# Side-chain requirements for an antibody Fv against a bacterial NADH dehydrogenase

The site on this bacterial NADH dehydrogenase posed a problem of mixed chemistry. Exposed aromatic and aliphatic side chains lay among lysines, arginines and acidic residues, so a binder had to cover nonpolar surface without leaving buried charges unpaired. All structures and binding effects described here came from computation, not experiment.

Target sequence: MIVKVCTGKTCSSRFSPYILKRILAEKAKYDTKNKSTIEECGCQGSCKTGPVIVIDGTLTDRMDPIKASNLYLERLKKKS

Starting Fv: VH: EVQLVESGGGLVQPGGSLRLSCAASGFTFSLLFMSWVRQAPGKGLEWVSVIRPGGKTGYADSVKGRFTISRHNSKNTLYLQMNSLRAEDTAVYYCARDEYGLDVWGQGTTVTVSS VL: DIVMTQSPSFLSASVGDRVTITCRASQGIDDMLAWYQQKPGKAPKLLIYAADNLQSGVPSRFSGSGSGTEFTLTISSLQPEDFATYYCQQEDNSYLLTFGQGTKLEIK

The predicted pose of the binder on its target:
């Protein structure tokens, strides 16, 4: 499972780096079999709908730390 | 057990250089944000620098251009290269793991910048 | 840059008292705020992250609240080991990760 967090200056909301930090913390705690890779990415197009997360090519916008953490953990469980 | 141990502090003259190291153990170092935080004698905490798993960095304005944070993931080691040192850089330097906040700290290493 | 301002800078209190320390951010930071305790000669210890989440191993008498620009740390009944200096810190990595100036809590 490949997770990309958009941290591009033009495209990101102000708390995209905090979302990245939270997802990395969740991976460190729960991804014991290393089934996910967390990456940063640049602008994914329309930058006004951030924060943006992409999981296995599926884009979700208007993220906050709680939504992003929950989405990651939900998708991680499906990759058992 | 999760542990951070700083080293490389000492006495150095103004304009000099020093490299701090932080040895990490008991966790997957390569996955986490890592920070340096300093505290001048009798003063409060001052965040210095952060490095992300992907290598992106951030610096406090007071050290930007003079200090360089880096990491060697296979050695579980965080570094702070300090150049053009000034008297106001005198402090205890802590490394800290940033998971849910700065949740693990080393005991610190002391840097004294004095003639 | 975001300036973090703590109030009060010094506080004298007795064992058993309820204590409140306030932290104000110069700009909105949502819930991205942490609280730390530091005793003399020791490294800081994380108490609260994301404004109101208690770190594992921290006693339940500690609590955090607030969002936006105003945040509080509350100790519901002071214990002898709670006399220390307390710092707030904004956690938003889009800005400098600044600390407040600290609040020294002393035994009366």
């Amino acid at each position: 499972m490949i997770v990309k967090v958009c941290t591009g200056k033009t495209c990101s909301s102000r708390f995209s780096p905090y979302i990245l930090k939270r997802i990395l913390a969740e991976k460190a705690k729960y991804d014991t079999k290393n089934k996910s890779t967390i990456e940063e990415c640049g602008c994914q197009g329309s930058c006004k709908t951030g924060p943006v997360i992409v999981i296995d090519g599926t884009l979700t916008d208007r993220m906050d730390p709680i939504k992003a953490s929950n989405l990651y953990l939900e998708r991680l469980k499906k990759k058992s | 057990e999760v542990q951070l141990v700083e080293s490389g502090g000492g006495l150095v003259q103004p304009g000099g250089s020093l490299r701090l190291s932080c040895a990490a153990s008991g966790f997957t170092f390569s996955l986490l944000f890592m920070s340096w935080v300093r505290q001048a004698p009798g003063k409060g905490l001052e965040w210095v620098s952060v490095i992300r798993p992907g290598g992106k960095t951030g610096y406090a304005d007071s050290v930007k251009g003079r200090f360089t944070i880096s990491r060697h993931n296979s050695k579980n080691t965080l570094y702070l290269q300090m150049n053009s040192l000034r008297a106001e850089d005198t402090a205890v330097y802590y490394c800290a793991r940033d998971e849910y906040g700065l949740d693990v700290w080393g005991q610190g290493t002391t840097v004294t910048v004095s003639s | 840059d975001i300036v973090m301002t703590q109030s009060p800078s010094f506080l004298s209190a007795s064992v058993g008292d309820r204590v409140t320390i306030t932290c104000r951010a110069s700009q909105g930071i949502d819930d991205m705020l942490a609280w730390y305790q530091q005793k003399p000669g020791k490294a800081p210890k994380l108490l609260i992250y994301a404004a109101d989440n208690l770190q594992s191993g921290v006693p339940s008498r500690f609590s955090g609240s607030g969002s936006g620009t105003e945040f509080t740390l509350t100790i519901s009944s002071l214990q002898p080991e709670d006399f220390a200096t307390y710092y707030c810190q904004q956690e938003d990595n889009s800005y400098l990760l600044t600390f407040g100036q600290g609040t020294k809590l002393e035994i009366k």

Numbering is sequential along each chain. Binder residues are marked VH or VL, and unmarked numbered residues belong to the target. Each mutant was compared with the baseline, the best design up to that point.

## 1. VH Leu31 to Tyr, VH Phe33 to Ser

VH Leu31 rested against Lys27, and VH Phe33 covered Leu20, Lys21 and Leu24. The modelled mutant was seemingly a much weaker binder. It could not be placed reliably, possibly because serine left that helical patch uncovered.

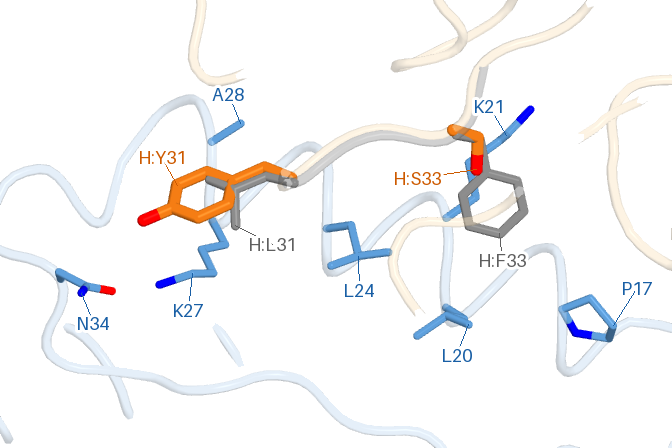
VH Leu31 to Tyr and VH Phe33 to Ser, overlaid on the baseline pose near Leu24 and Lys27, with old side chains gray, new ones orange and target residues blue. In every panel, a dashed line is a polar contact in that particular model; the text counts only contacts that most of the models share.

## 2. VL Ala50 to Gln, VL Asp92 to Gly, VL Tyr95 to Leu

VL Ala50 grazed Tyr18, while Arg14 formed a salt bridge with VL Asp92 and packed against VL Tyr95. With these substitutions installed, the Fv was predicted to be an equivalent binder. VL Gln50 reached Arg22, perhaps offsetting the contacts lost at Arg14.

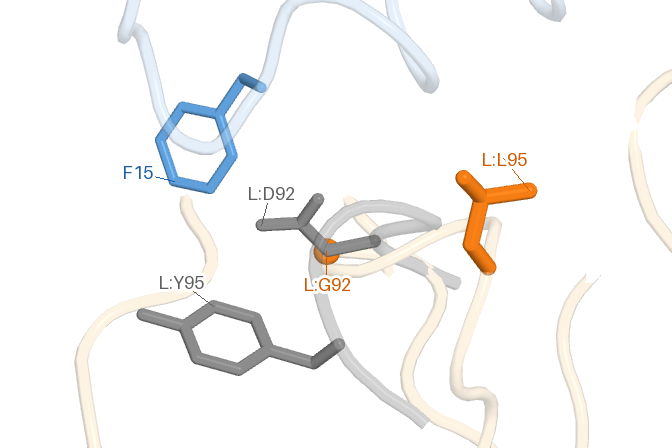
VL Tyr95 to Leu and VL Asp92 to Gly near Phe15, with the baseline overlaid on the mutant pose.

## 3. VH Lys56 to Ile, VL Asp92 to Asn

The original residues formed salt bridges with Glu40 and Arg14, respectively. The mutant was expected to bind far less avidly than the baseline. Its pose was uncertain, and removing two charge pairs together may have cost too much.

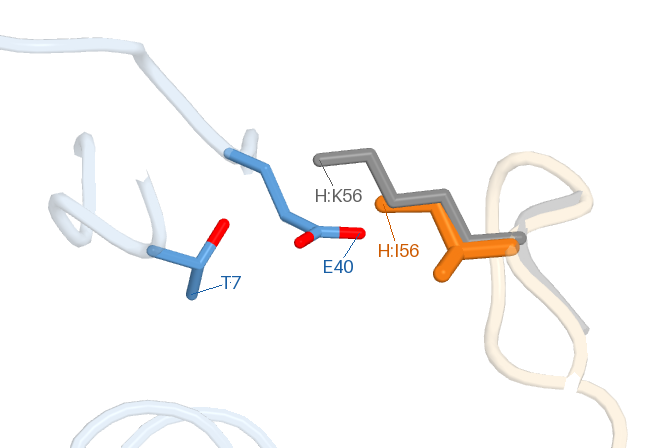
VH Lys56 to Ile, overlaid on the baseline pose near Thr7 and Glu40.

## 4. VH Gly101 to Arg, VL Asn93 to Leu, VL Ser94 to Asn, VL Tyr95 to Ser

VH Gly101 brushed Lys21, VL Asn93 touched Pro17, and VL Ser94 and VL Tyr95 held Arg14. Modelling indicated a much weaker binder, with no dependable pose. An arginine near Lys21 could have caused crowding and repulsion.

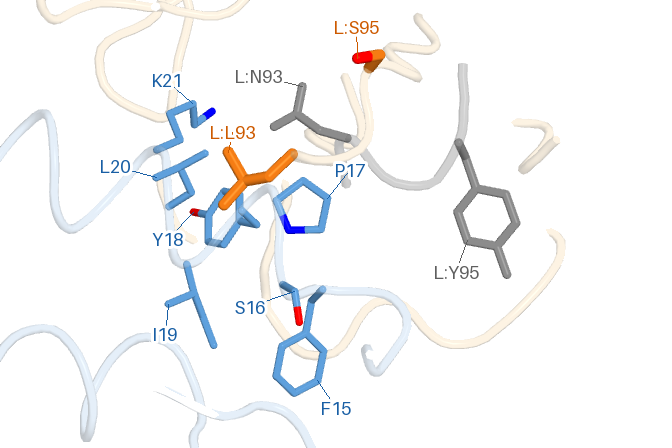
VL Asn93 to Leu and VL Tyr95 to Ser, overlaid on the baseline pose near Pro17 and Tyr18.

## 5. VH Glu99 to Tyr, VL Asp30 to Tyr, VL Tyr95 to Leu

These positions contacted Ala25, Phe15 and Arg14, respectively. The substitutions gave a far superior predicted binder, which became the baseline. All three contacts persisted, and VL Tyr30 also reached Asp64 and Pro65. A ring plausibly suited this partly nonpolar, partly acidic patch better than a carboxylate, although no substitution was isolated.

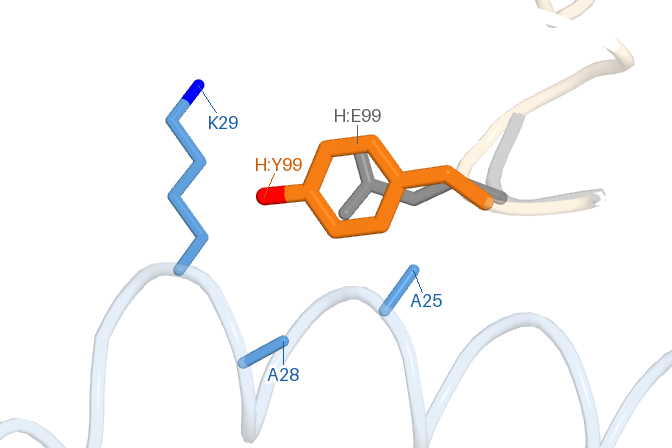
VH Glu99 to Tyr beside Ala25, Ala28 and Lys29.

## 6. VH Tyr99 to Thr, VL Tyr30 to Trp, VL Ala50 to Val, VL Ser94 to Gly

The tyrosines covered Ala25 and the Phe15 patch, VL Ala50 grazed Tyr18 and Arg22, and VL Ser94 hydrogen-bonded to the Arg14 backbone. The mutant was expected to bind much as the baseline did and was not retained. VL Trp30 kept Phe15 and Asp64, and a new hydrogen bond from VL Tyr49 to Lys29 may have balanced the one lost.

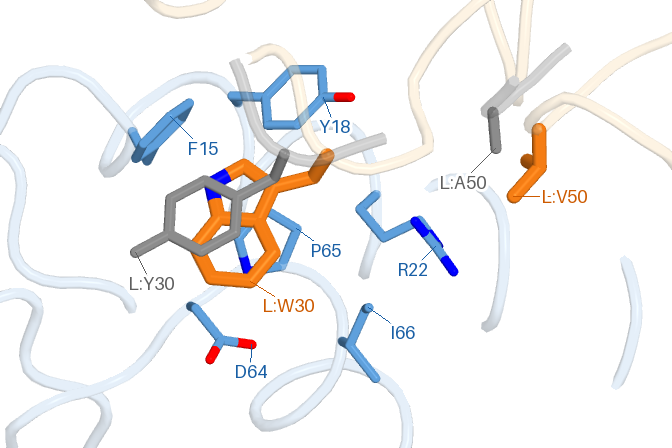
VL Tyr30 to Trp and VL Ala50 to Val near Phe15, Arg22 and Asp64.

## 7. VH Arg52 to Tyr, VH Tyr99 to Glu, VL Tyr30 to Asp

VH Arg52 paired with Glu40, while the tyrosines lay on Ala25 and the Phe15 patch. In the model, this mutant appeared a much weaker binder. VH Tyr52 exchanged the salt bridge for contact with Pro17 and Leu20, and VL Asp30 sat close to Asp64, suggesting repulsion.

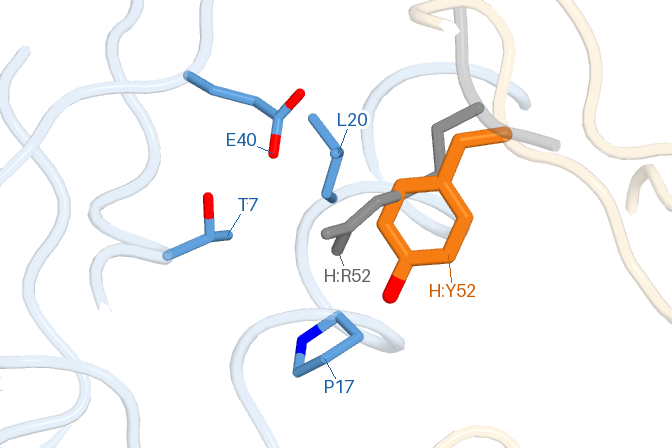
VH Arg52 to Tyr among Pro17, Leu20 and Glu40.

## 8. VH Leu31 to Asp, VH Arg52 to Asp, VL Asp31 to Gly, VL Leu95 to Ile

The leucines touched Lys27 and Arg14, VH Arg52 paired with Glu40, and VL Asp31 paired with Arg22. The resulting Fv was computed to be far inferior and had no reliable pose. It gave up both salt-bridging side chains and probably set an acid opposite Glu40.

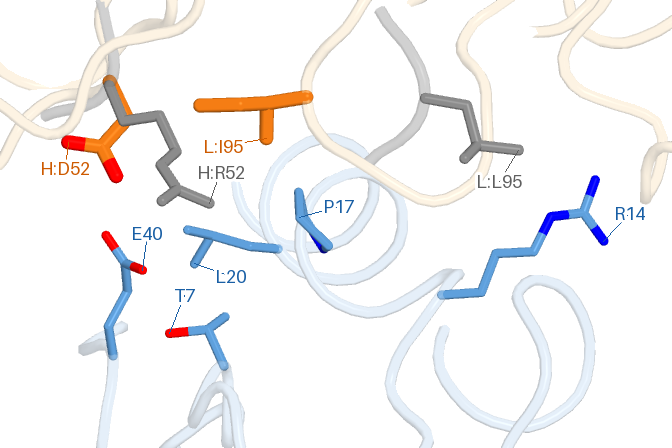
VH Arg52 to Asp and VL Leu95 to Ile, overlaid on the baseline pose near Glu40 and Arg14.

## 9. VH Leu31 to Val, VH Pro53 to Trp

VH Leu31 contacted Lys27, and VH Pro53 contacted Leu24. The mutant was predicted to bind far less avidly. Valine lost Lys27, while tryptophan spread across Leu24, Glu39 and Glu40, where it may have shielded carboxylates from water or altered the loop.

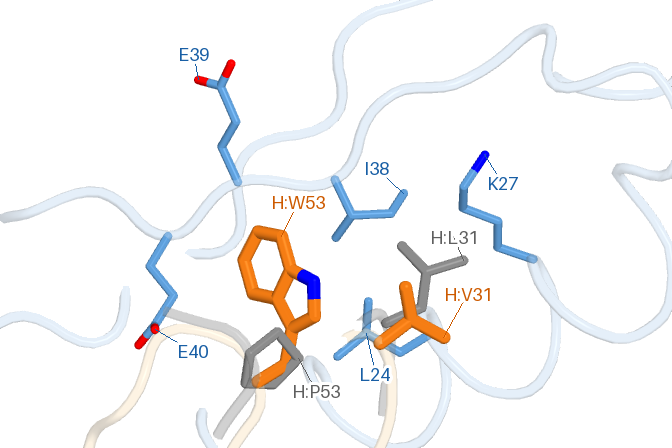
VH Pro53 to Trp and VH Leu31 to Val near Leu24, Lys27 and Glu40.

## 10. VL Ala50 to Gln, VL Asp92 to Gly

VL Ala50 lightly touched Tyr18 and Arg22, and VL Asp92 paired with Arg14. The modelled mutant was seemingly a stronger binder and became the baseline. VL Gln50 lay against Arg22, while Arg14 lost its salt bridge and its hydrogen bond to VL Gly28. The contacts did not clearly explain why the pair helped here when mutant 2, which also carried it, was neutral.

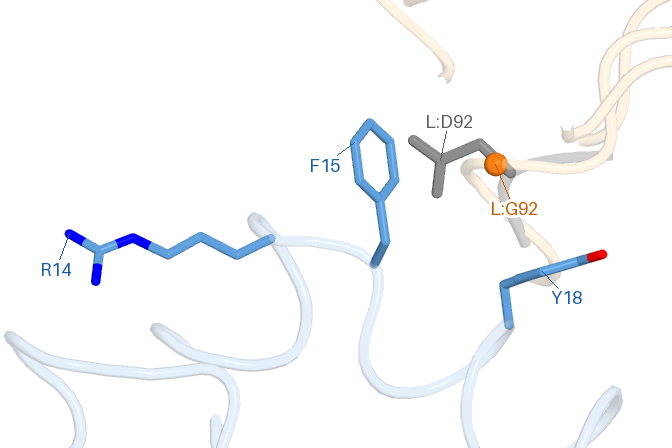
VL Asp92 to Gly near Arg14, Phe15 and Tyr18.

## 11. VH Phe33 to Val, VH Pro53 to Tyr, VH Asp98 to Tyr, VH Tyr100 to Gln

The first two residues shared Leu24, VH Asp98 paired with Lys21, and VH Tyr100 spanned Ala25, Glu26 and Lys29. With all four replaced, the predicted binder was far inferior. Its placement was unresolved, plausibly reflecting the loss of two packing rings and a salt bridge.

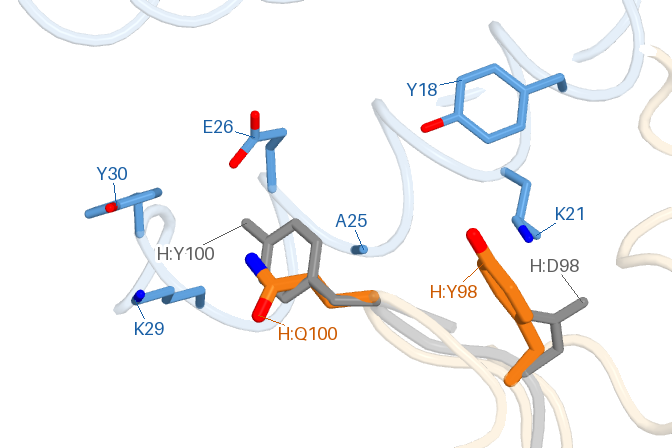
VH Tyr100 to Gln and VH Asp98 to Tyr, overlaid on the baseline pose near Lys21 and Glu26.

## 12. VH Tyr99 to Arg, VL Asp31 to Gly

VH Tyr99 touched Ala25, while VL Asp31 paired with Arg22 and contacted Ile66. Binding was expected to be far less avid. Glycine made no lasting contact, and arginine kept Ala25 but brought positive charge toward Lys29. Both changes probably worsened the charge match.

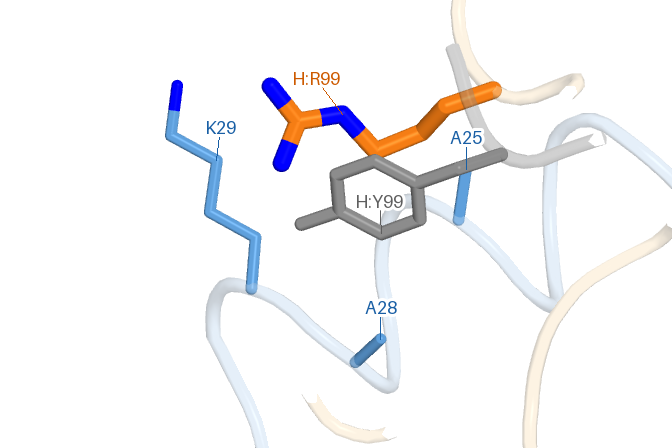
VH Tyr99 to Arg beside Ala25, Ala28 and Lys29.

## 13. VH Phe33 to Tyr, VL Gly28 to Ile, VL Asp31 to Tyr

VH Phe33 covered Leu20, Lys21 and Leu24, VL Gly28 skimmed Phe15, and VL Asp31 paired with Arg22. The mutant modelled as a much weaker binder. The pose shifted, VH Tyr33 kept only Lys21, and VL Tyr31 moved onto Phe15 and Pro65. New packing apparently could not replace the leucine contacts and salt bridge.

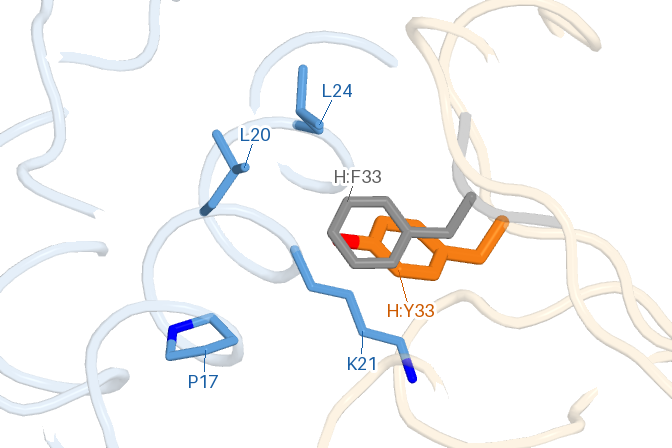
VH Phe33 to Tyr near Leu20, Lys21 and Leu24.

## 14. VH Phe33 to Asp, VH Tyr100 to Val, VL Tyr30 to Asn, VL Asp31 to Met

The three rings covered patches around Leu24, Ala25 and Phe15, and VL Asp31 engaged Arg22. The substituted Fv was predicted to be far inferior. No trustworthy pose emerged, consistent with the removal of so much aromatic surface.

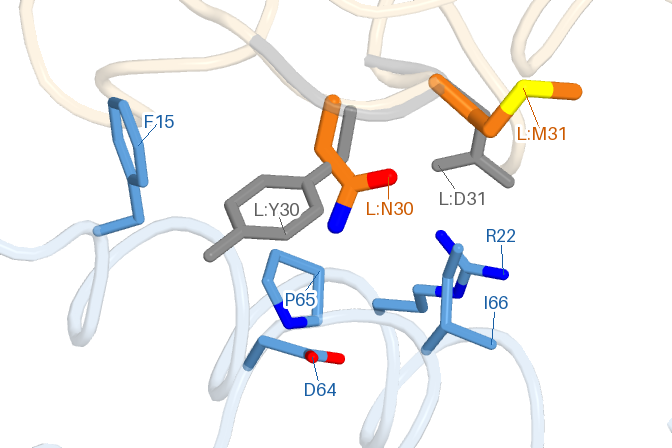
VL Tyr30 to Asn and VL Asp31 to Met, overlaid on the baseline pose near Phe15 and Arg22.

## 15. VL Met32 to Leu, VL Ser94 to Met

VL Met32 lay among Phe15, Tyr18 and Pro65, and VL Ser94 touched Pro17. The mutant was computed to bind far less avidly. Leucine kept the same partners and VL Met94 added Tyr18 and Lys21, but VL Asp31 lost Ile66 and VL Gln50 lost Arg22. Branching or added bulk may have disturbed the neighbouring fit.

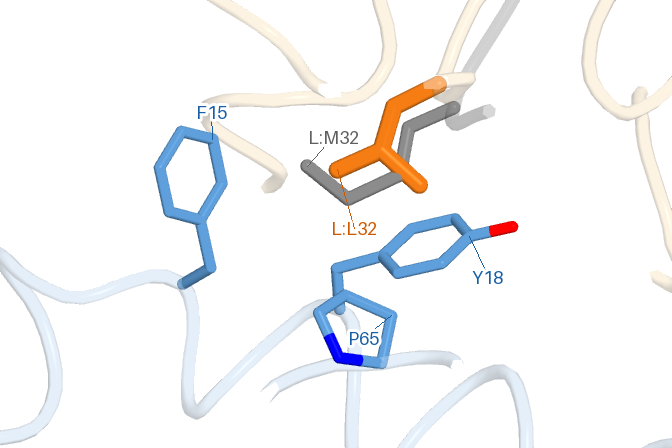
VL Met32 to Leu among Phe15, Tyr18 and Pro65.

## 16. VH Tyr99 to Arg, VH Tyr100 to Phe, VL Tyr30 to Phe

VH Tyr99 contacted Ala25, VH Tyr100 hydrogen-bonded to Glu26, and VL Tyr30 covered the Phe15 patch. The modelled mutant seemed a weaker binder. Both phenylalanines preserved their packing, leaving the lost hydrogen bond and the loosely seated arginine as likely causes.

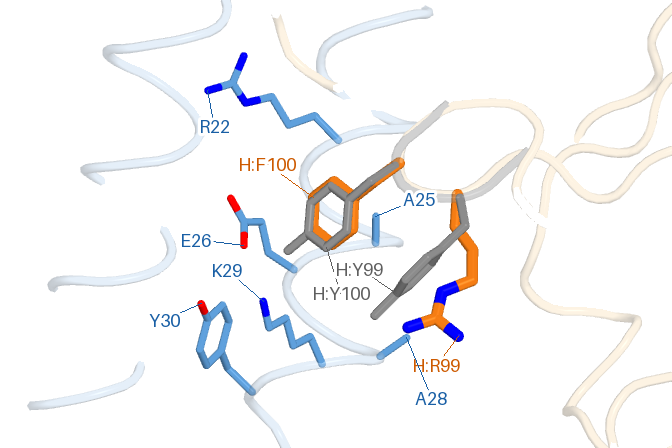
VH Tyr100 to Phe and VH Tyr99 to Arg near Ala25, Glu26 and Lys29.

## 17. VH Tyr99, VL Tyr30, VL Gly92 and VL Asn93, each to Asp

The tyrosines covered Ala25 and the Phe15 patch, and the other two residues brushed Phe15. With four aspartates installed, the Fv was a far inferior predicted binder of uncertain orientation. Despite the site's basic residues, carboxylates probably fitted poorly over its nonpolar parts.

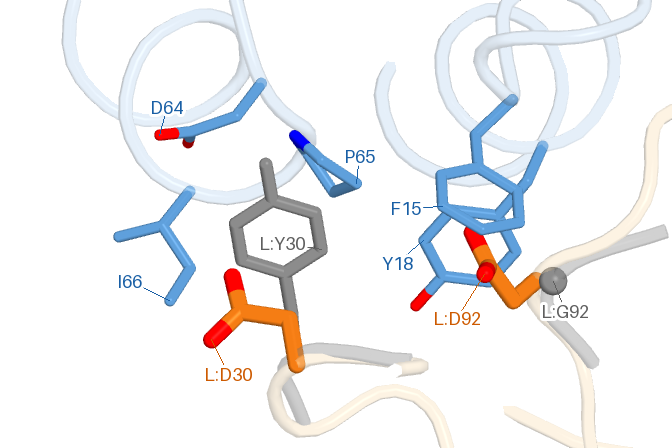
VL Tyr30 to Asp and VL Gly92 to Asp, overlaid on the baseline pose near Phe15 and Asp64.

## 18. VH Leu32 to Tyr, VH Arg52 to Tyr, VL Ser94 to Asn, VL Leu97 to Tyr

Neither leucine touched the target consistently, VH Arg52 paired with Glu40, and VL Ser94 contacted Pro17. The mutant was expected to bind more avidly and was retained. VH Tyr52 lay on Leu20, VL Asn94 made a main-chain hydrogen bond with the Arg14 backbone, VL Tyr97 hydrogen-bonded to Lys21, and VH Tyr32 grazed Ala28. Together these gains apparently outweighed the lost salt bridge.

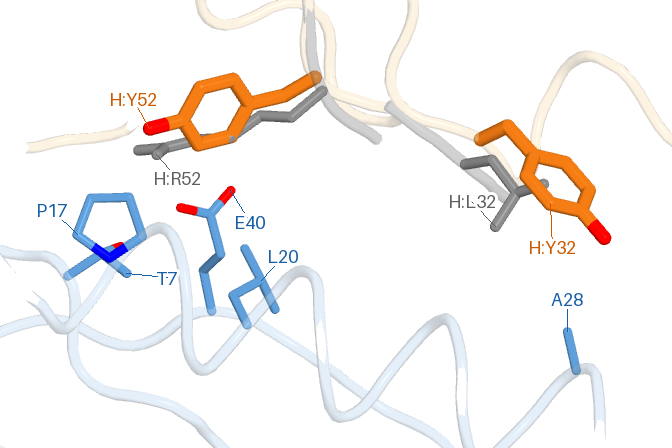
VH Arg52 to Tyr and VH Leu32 to Tyr near Leu20, Ala28 and Glu40.

## What the target favored

Mutant 18, which inherited the substitutions of mutants 5 and 10, was the best design overall. Its interface was modelled with confidence, and its predicted binding far exceeded that of the starting Fv.

Final Fv: VH: EVQLVESGGGLVQPGGSLRLSCAASGFTFSLYFMSWVRQAPGKGLEWVSVIYPGGKTGYADSVKGRFTISRHNSKNTLYLQMNSLRAEDTAVYYCARDYYGLDVWGQGTTVTVSS VL: DIVMTQSPSFLSASVGDRVTITCRASQGIYDMLAWYQQKPGKAPKLLIYQADNLQSGVPSRFSGSGSGTEFTLTISSLQPEDFATYYCQQEGNNLLYTFGQGTKLEIK

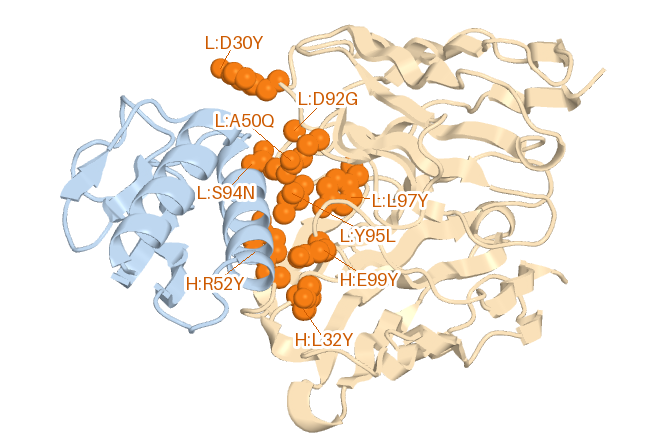
The final complex, with the target pale blue, the binder pale orange and side chains that differ from the start as orange spheres.

The predictions favored aromatic cover on the helical face, with VH Phe33 and VH Tyr52 around Leu20, and VH Tyr99 and VH Tyr100 around Ala25. The Phe15 and Pro65 patch suited a ring at VL position 30 and a flexible methionine at VL position 32. Basic residues were best met by specific partners: VL Asp31 and VL Gln50 for Arg22, and VH Asp98, VL Glu91 and VL Tyr97 for Lys21. Arg14 was held through backbone hydrogen bonds, and salt bridges to it and to Glu40 were dispensable alongside other changes.

The predictions disfavored mutants that replaced VH Phe33 or VL Asp31, or that put an acid near Asp64, arginine at VH position 99 or a large ring at VH position 53. Because substitutions always came in groups, each of these preferences remained an inference.